Client: The target is an Arm DNA-binding domain-containing protein from Pasteurellaceae.

Target sequence: MGTKIIQPLTNTQVEKAKYITGNKAELNDGGGLFLQLYPSGSKIWRFRYNHPVKQKRTKLTIGNYPDFSIAQARAKREEFKALLAQYIDP

Starting nanobody, numbered sequentially: QVKLEESGGGSVQTGGSLRLTCAASGRGFSDYDMGWFRQAPGKEREFVSGITWDGLPLGYADSVKGRFTISRDNAKNTVDLQMNSLKPEDTAIYYCAAPDPDGDLGSPSSVAYWGQGTQVTVSS

A model of the two together, with the target as the first chain:
């Protein structure tokens, strides 16, 4: 049995997610993909990773929900992970 | 580290326009999401708008939607806030803000770097 595993987000969780002051402003889908929430009501898919050359953690912007569905965001995640496996910065 | 300096504040009549500019110095400006907050007298500092390091606007506070536009120029190390159709309710000190590269712009407590602020006063 593994340690803590991030449960994938559902479409409903993403649709209903709202920024609340004092609460965590992101929802994690696992594998580096997360939905970042803003007071404006914007929801932004982003991908967090370790830079393949620089020893630092960084993030990429994928796009706005709902312009990018959860399925489209997950597809971008897999594309980025494949590049990282080859030591290419996505 | 980044240092932030706002300019473009001042006094204007209702219906007028101002353009705020945040100039950044220091290394890695293009790694930072950037935002604008404002603080009216007696109120908490509130999110106005933000923009990702790669240029995606993070939306606008409801009170300014349709009137304000955020933009950035990574070659000049600037973030601008174009403010049109100004109202007395827009009177505040406006602050440029950046989180750490790992952080977010969701609330004032998550901001790592603030500018000194620039006063905007809108007269009726």
């Amino acid at each position: 049995m593994g340690t803590k595993i991030i449960q994938p987000l559902t479409n409903t969780q993403v649709e209903k997610a709202k920024y609340i002051t004092g609460n965590k402003a992101e929802l994690n889908d696992g594998g580096g993909l997360f939905l970042q929430l803003y007071p404006s009501g914007s929801k932004i898919w982003r991908f967090r990773y370790n830079h393949p050359v620089k020893q630092k953690r960084t993030k990429l912007t994928i796009g706005n929900y709902p312009d990018f569905s959860i399925a489209q965001a997950r597809a971008k995640r897999e594309e980025f992970k494949a590049l990282l496996a080859q030591y290419i910065d996505p | 580290q980044v240092k932030l300096e706002e300019s473009g504040g001042g006094s204007v009549q209702t219906g007028g326009s101002l353009r705020l500019t945040c100039a950044a110095s220091g290394r890695g400006f293009s790694d930072y999401d950037m935002g604008w907050f404002r603080q009216a007298p007696g109120k908490e500092r509130e999110f106005v708008s933000g923009i990702t390091w790669d240029g995606l606007p993070l939306g606008y506070a409801d009170s300014v939607k349709g009137r304000f536009t955020i933009s950035r120029d990574n070659a000049k190390n600037t973030v601008d806030l174009q403010m049109n159709s100004l109202k007395p309710e827009d009177t505040a000190i406006y602050y440029c803000a950046a989180p750490d590269p790992d952080g977010d712009l969701g609330s004032p407590s998550s901001v790592a770097y603030w500018g000194q602020g620039t006063q905007v006063t809108v007269s009726s």

Consultant: All structures and binding effects here come from computer prediction, not laboratory measurement.

Client: Is the mutant with L to F at position 58 and G to P at position 103 predicted to bind more strongly?

Consultant: No, it appears to bind far more weakly, with no reliable pose. In the binder's CDR2, L58 rests against target Y38 and I44, while in CDR3 the G103 backbone hydrogen-bonds to target K59. A bulky ring or a rigid proline could upset these contacts, but their effects cannot be separated.

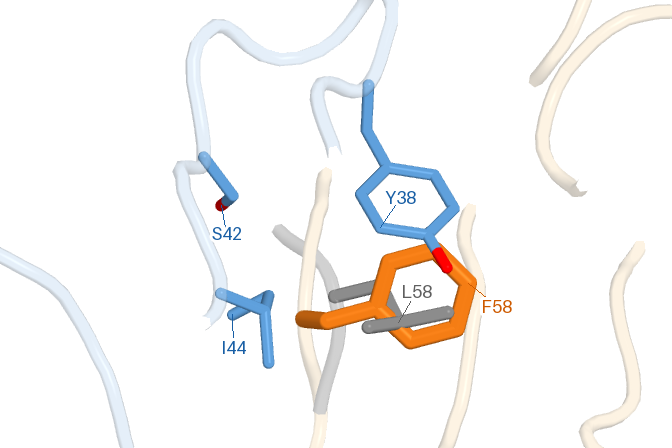
L to F at position 58, laid onto the baseline pose near target Y38, S42 and I44, with the old side chain gray, the new one orange and target residues blue. Throughout, dashed lines are the polar contacts of just the one model drawn; a bond that most other predictions lack is treated as absent in the text.

Client: After D to L at position 104, does predicted binding go down?

Consultant: Yes, sharply. The binder's D104, in CDR3, only grazes target A25 and Q36, yet leucine leaves the docking uncertain. Those faint contacts do not explain so large a loss.

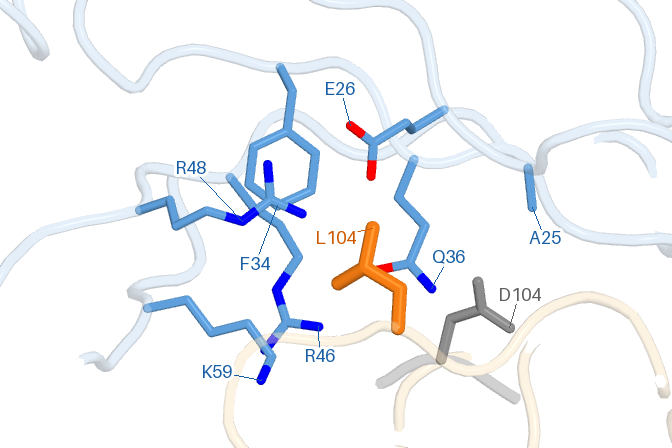
D to L at position 104, with target A25, Q36 and R46.

Client: Give the expected outcome of T to E at position 52.

Consultant: Likely much impaired relative to the baseline. The binder's T52, in CDR2, lies against target R46. Glutamate might seem a natural partner for arginine, but no convincing complex emerges, perhaps because its longer side chain fits poorly.

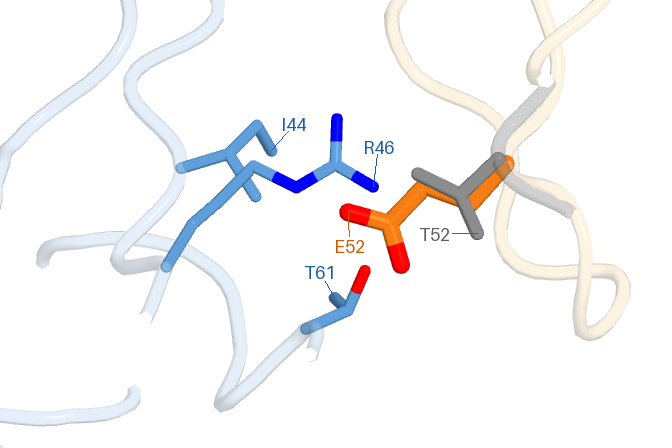
T to E at position 52, laid onto the baseline pose near target I44, R46 and T61.

Client: Is D to I at position 33 predicted to strengthen binding?

Consultant: No, it appears far weaker, and the binder has no dependable placement. Its D33, in CDR1, forms salt bridges with target R46 and K59. Isoleucine presumably leaves both positive charges without that partner.

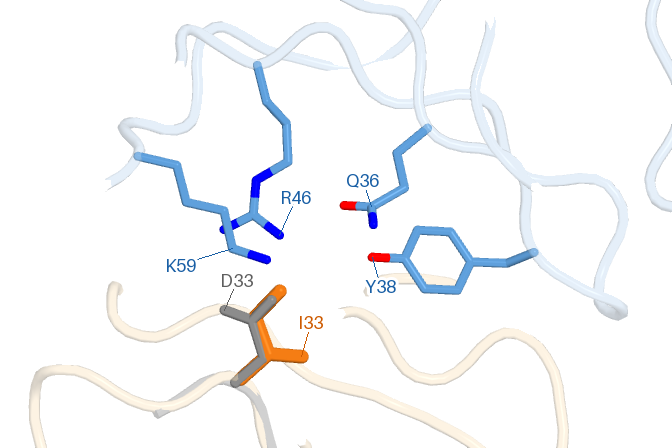
D to I at position 33, laid onto the baseline pose near target R46 and K59.

Client: With D to N at position 33, does modelled binding drop?

Consultant: Yes, steeply, again without a trustworthy pose. Asparagine keeps roughly the size and polarity of aspartate, which suggests that target R46 and K59 need the negative charge itself.

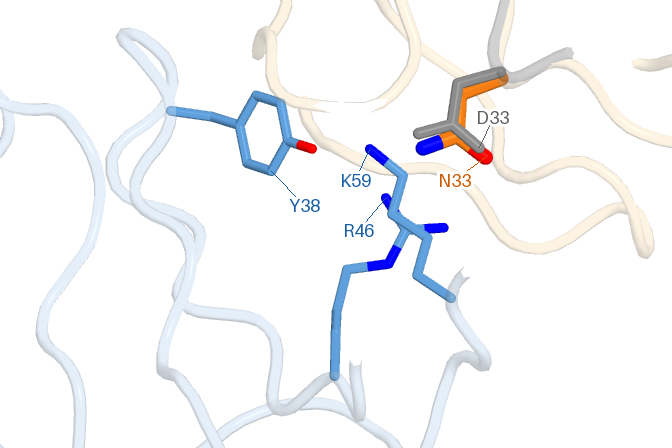
D to N at position 33, laid onto the baseline pose near target Y38, R46 and K59.

Client: What is expected from L to E at position 56?

Consultant: Likely impaired binding, with the pose in doubt. The binder's L56, in CDR2, covers target I44, T61 and G63. Burying a charge against this uncharged strand surface is probably costly.

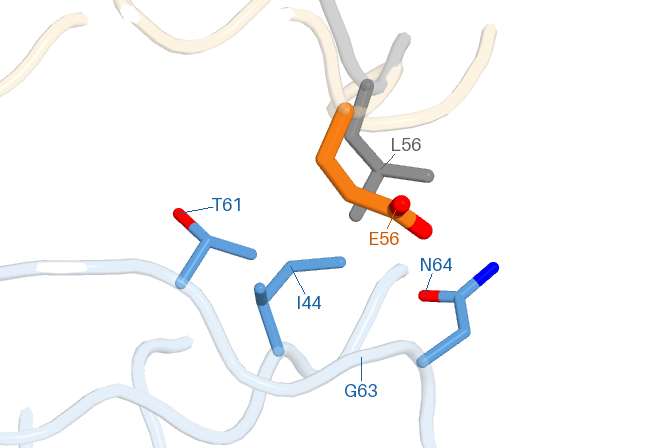
L to E at position 56, with target I44, T61, G63 and N64.

Client: Is the mutant with L to N at position 58 predicted to bind more tightly?

Consultant: No, it appears to bind much more weakly and finds no settled position. Asparagine could in principle keep leucine's backbone hydrogen bonds to target S40 and S42, so I suspect the loss of hydrophobic contact with target Y38 and I44.

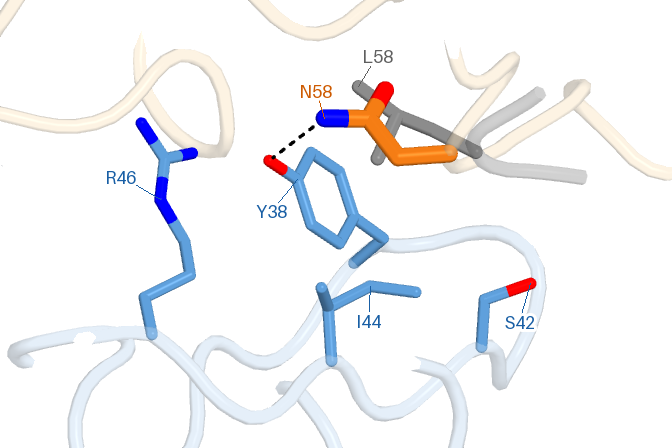
L to N at position 58, with target Y38, S42 and I44.

Client: After T to S at position 52, does computed binding fall?

Consultant: Yes, a long way, and the pose becomes unreliable. Serine keeps the hydroxyl and lacks only a methyl group. Together with the glutamate result, this suggests that threonine's particular shape matters beside target R46.

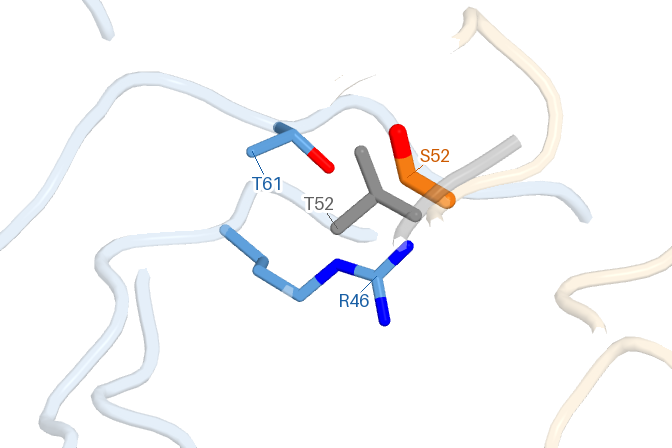
T to S at position 52, with target R46 and T61.

Client: Give the expected outcome of P to T at position 101 with S to D at position 107.

Consultant: Likely improved, so this mutant becomes the baseline. In the binder's CDR3, P101 has a backbone hydrogen bond to target K59 and S107 brushes target Y19, whereas neither replacement touches the target consistently. Elsewhere, binder D104 gains a hydrogen bond to target Y38, and binder D33 loses its salt bridge to K59. The benefit may come from the loop settling differently, but neither substitution can take the credit alone.

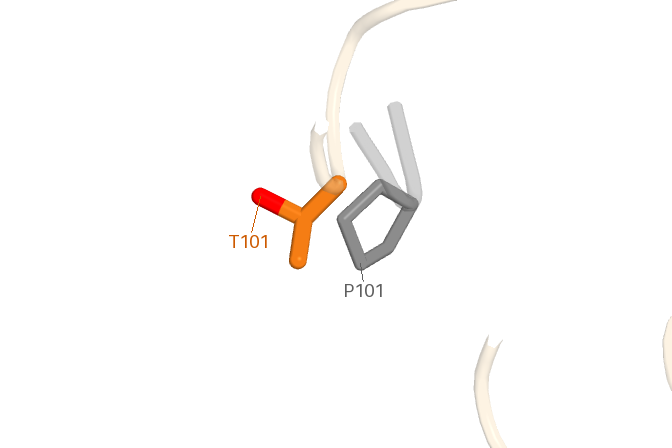
P to T at position 101, with no target residue close enough to draw.

Client: On that baseline, is D to I at position 104 predicted to bind more strongly?

Consultant: No, it appears weaker, with uncertain docking. The binder's D104 now lies against target Q36 and Y38 and hydrogen-bonds to both. Isoleucine's side chain cannot make those bonds and apparently offers too little in exchange.

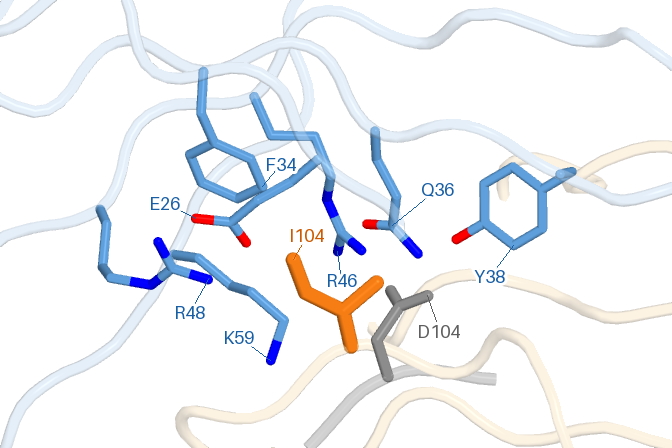
D to I at position 104, with target Q36, Y38 and R46.

Client: Does D to G at position 104 lower predicted binding?

Consultant: Yes, greatly, and no credible pose remains. Glycine removes the side chain that meets target Q36 and Y38, and it may also loosen the binder's CDR3.

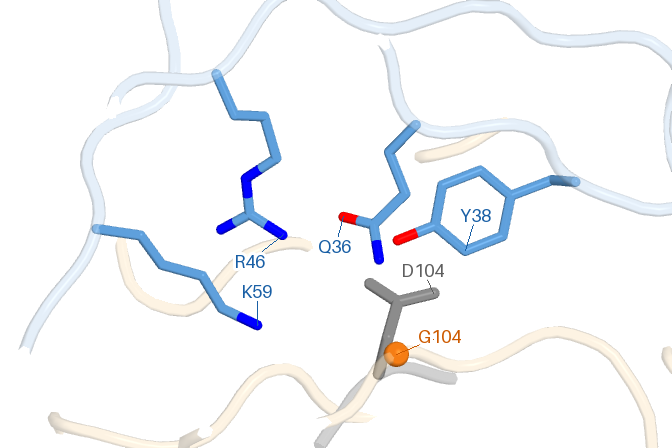
D to G at position 104, with target Q36, Y38, R46 and K59.

Client: What is expected from G to R at position 59 with D to N at position 104?

Consultant: Likely severe impairment, without a well-defined complex. The binder's G59, in CDR2, skims target S40 and S42, where arginine may be too large. Asparagine could alter the hydrogen bonds to target Q36 and Y38. Either substitution might be responsible.

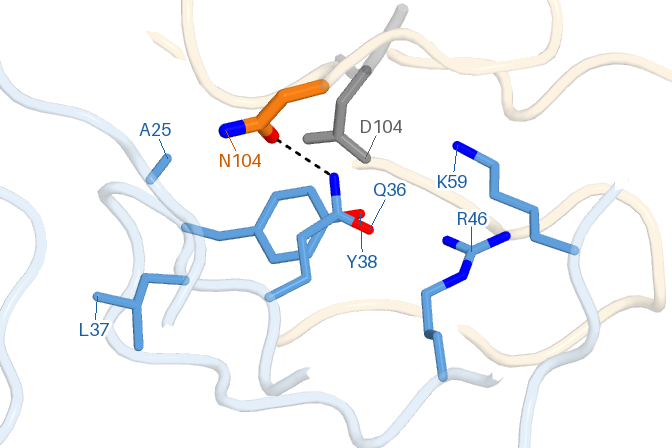
D to N at position 104, with target Q36, Y38 and K59.

Client: Is the mutant with T to S at position 52 and L to M at position 56 predicted to bind better?

Consultant: No, it appears far weaker and is not placed reliably. Binder T52 now only lightly meets target R46 and T61, while binder L56 still covers target I44, T61 and G63. Serine alone is harmful in the starting design, so this says little about methionine.

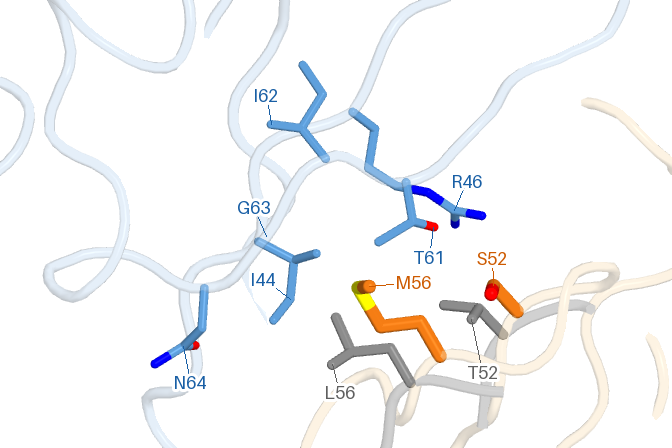
L to M at position 56 and T to S at position 52, with target I44, R46, T61 and G63.

Client: After G to N at position 59 and D to E at position 104, does modelled binding go down?

Consultant: Yes, markedly, leaving the pose unresolved. Glutamate keeps the charge but may overreach target Q36 and Y38, while asparagine adds bulk near target S40 and S42. Again, the two effects are entangled.

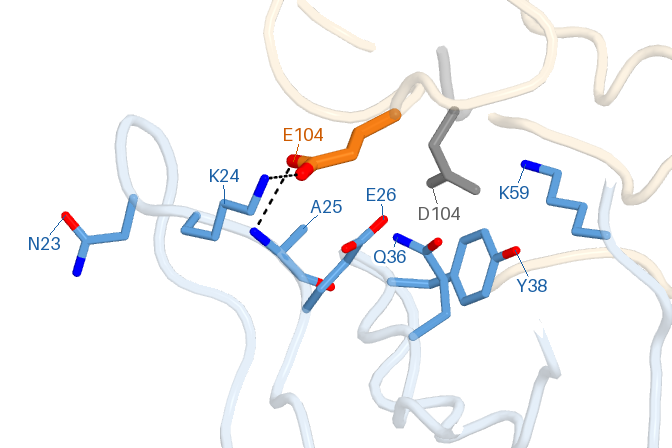
D to E at position 104, with target A25, Q36 and Y38.

Client: Give the expected outcome of D to Y at position 104.

Consultant: Likely improved, and it becomes the baseline. Tyrosine gives up aspartate's hydrogen bonds to target Q36 and Y38 but nestles against both, as well as target Y19 and A25, and hydrogen-bonds to the target's L37 backbone. Binder D102 gains salt bridges to target R48 and R57, while binder G106 loses its backbone bond to Y19. A broad ring with a polar tip plausibly supplies both packing and hydrogen bonding, a combination that leucine, isoleucine and glycine lack.

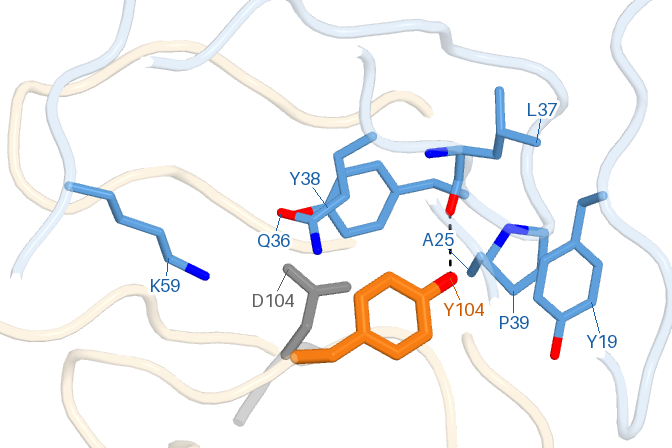
D to Y at position 104, with target Y19, A25, Q36, L37 and Y38.

Client: Is W to S at position 53 predicted to strengthen binding?

Consultant: Yes, it appears stronger, and the substitution joins the baseline. The binder's W53, in CDR2, leans on target L60 and hydrogen-bonds to the target's K59 backbone, whereas serine makes no lasting contact. Binder D33 regains its salt bridge to K59, and binder L56 trades target T61 for N64. Binder D54 loses its hydrogen bond to T61, and binder D102 its salt bridge to target R57. Removing the large ring may let the binder seat better, though this mixed exchange does not clearly explain the gain.

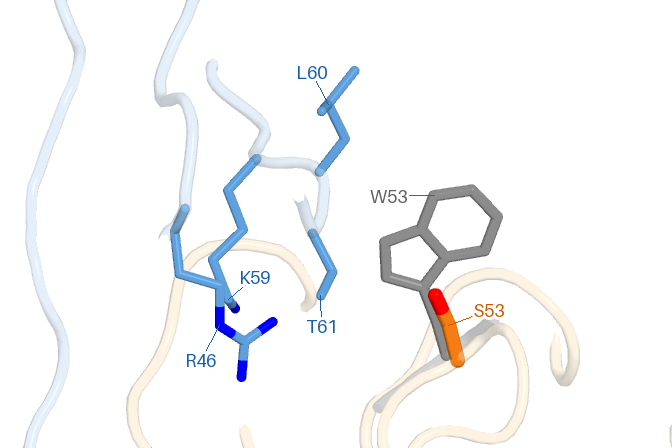
W to S at position 53, with target R46, K59, L60 and T61.

Client: With D to P at position 102 and G to S at position 106, does predicted binding decline?

Consultant: Yes, heavily, with no convincing pose. In the binder's CDR3, D102 merely brushes target R57, T58 and K59, and G106 target Y19, Y38 and P39. Both substitutions restrict the backbone, so either may distort the loop carrying binder Y104.

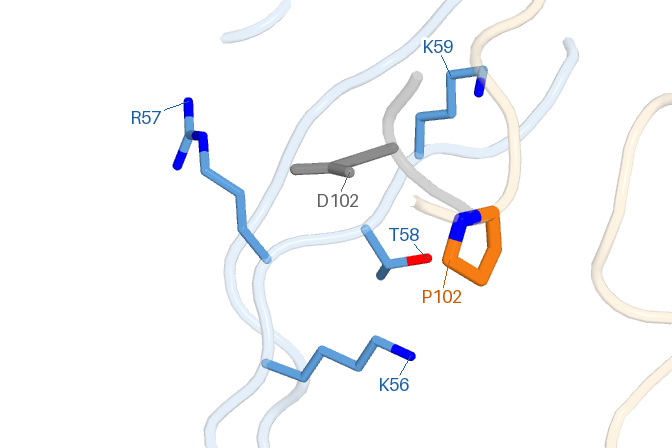
D to P at position 102, laid onto the baseline pose near target K56, R57, T58 and K59.

Client: What is expected from L to I at position 58?

Consultant: Likely impaired relative to the baseline. Isoleucine keeps leucine's packing with target Y38 and I44 and its backbone bonds to target S40 and S42. However, the binder's framework residue F47 loses contact with Y38, perhaps because branching nearer the backbone shifts the fit.

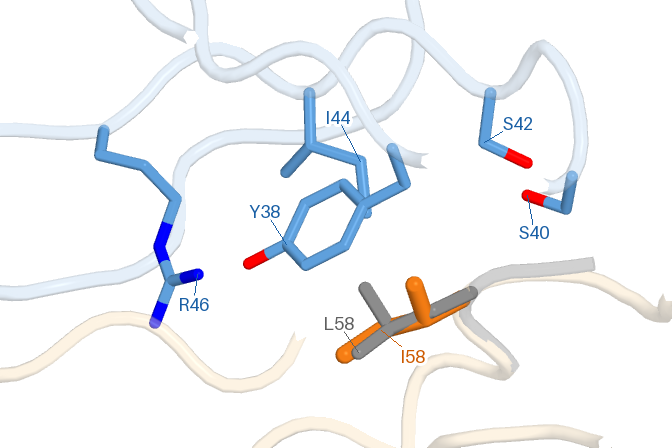
L to I at position 58, with target Y38, S40, S42 and I44.

Client: Which design is best overall?

Consultant: The one with W to S at position 53, P to T at position 101, D to Y at position 104 and S to D at position 107. It is predicted to bind far better than the start, with moderate confidence in the interface.

Its sequence is: QVKLEESGGGSVQTGGSLRLTCAASGRGFSDYDMGWFRQAPGKEREFVSGITSDGLPLGYADSVKGRFTISRDNAKNTVDLQMNSLKPEDTAIYYCAAPDTDGYLGDPSSVAYWGQGTQVTVSS

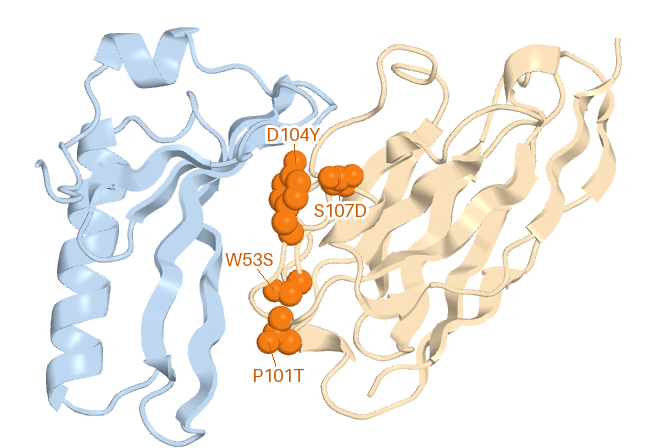
The whole final complex, with the target pale blue, the binder pale orange and side chains that differ from the start as orange spheres.

Client: What does this target want from a binder?

Consultant: The predictions favor a negative charge at binder position 33, facing target R46 and K59, and tyrosine at 104, against target Y19, A25, Q36 and Y38. They favor leucines at 56 and 58, which share target I44, with binder F47 resting on target Y38 and P39. Hydrogen bonds complete the final interface: the binder's backbone reaches target K59 from T101 and G103 and target S40 and S42 from L58, while binder K65 meets the S40 backbone.

Elsewhere on the binder, they prefer threonine at 52, serine over tryptophan at 53, and T101 and D107 as a pair. They argue against neutralizing 33, putting a charge at 56, using asparagine or even isoleucine at 58, and placing leucine, isoleucine or glycine at 104. Replacing the glycines at 59, 103 and 106 or introducing CDR3 prolines also looks risky, though that evidence comes only from double mutants.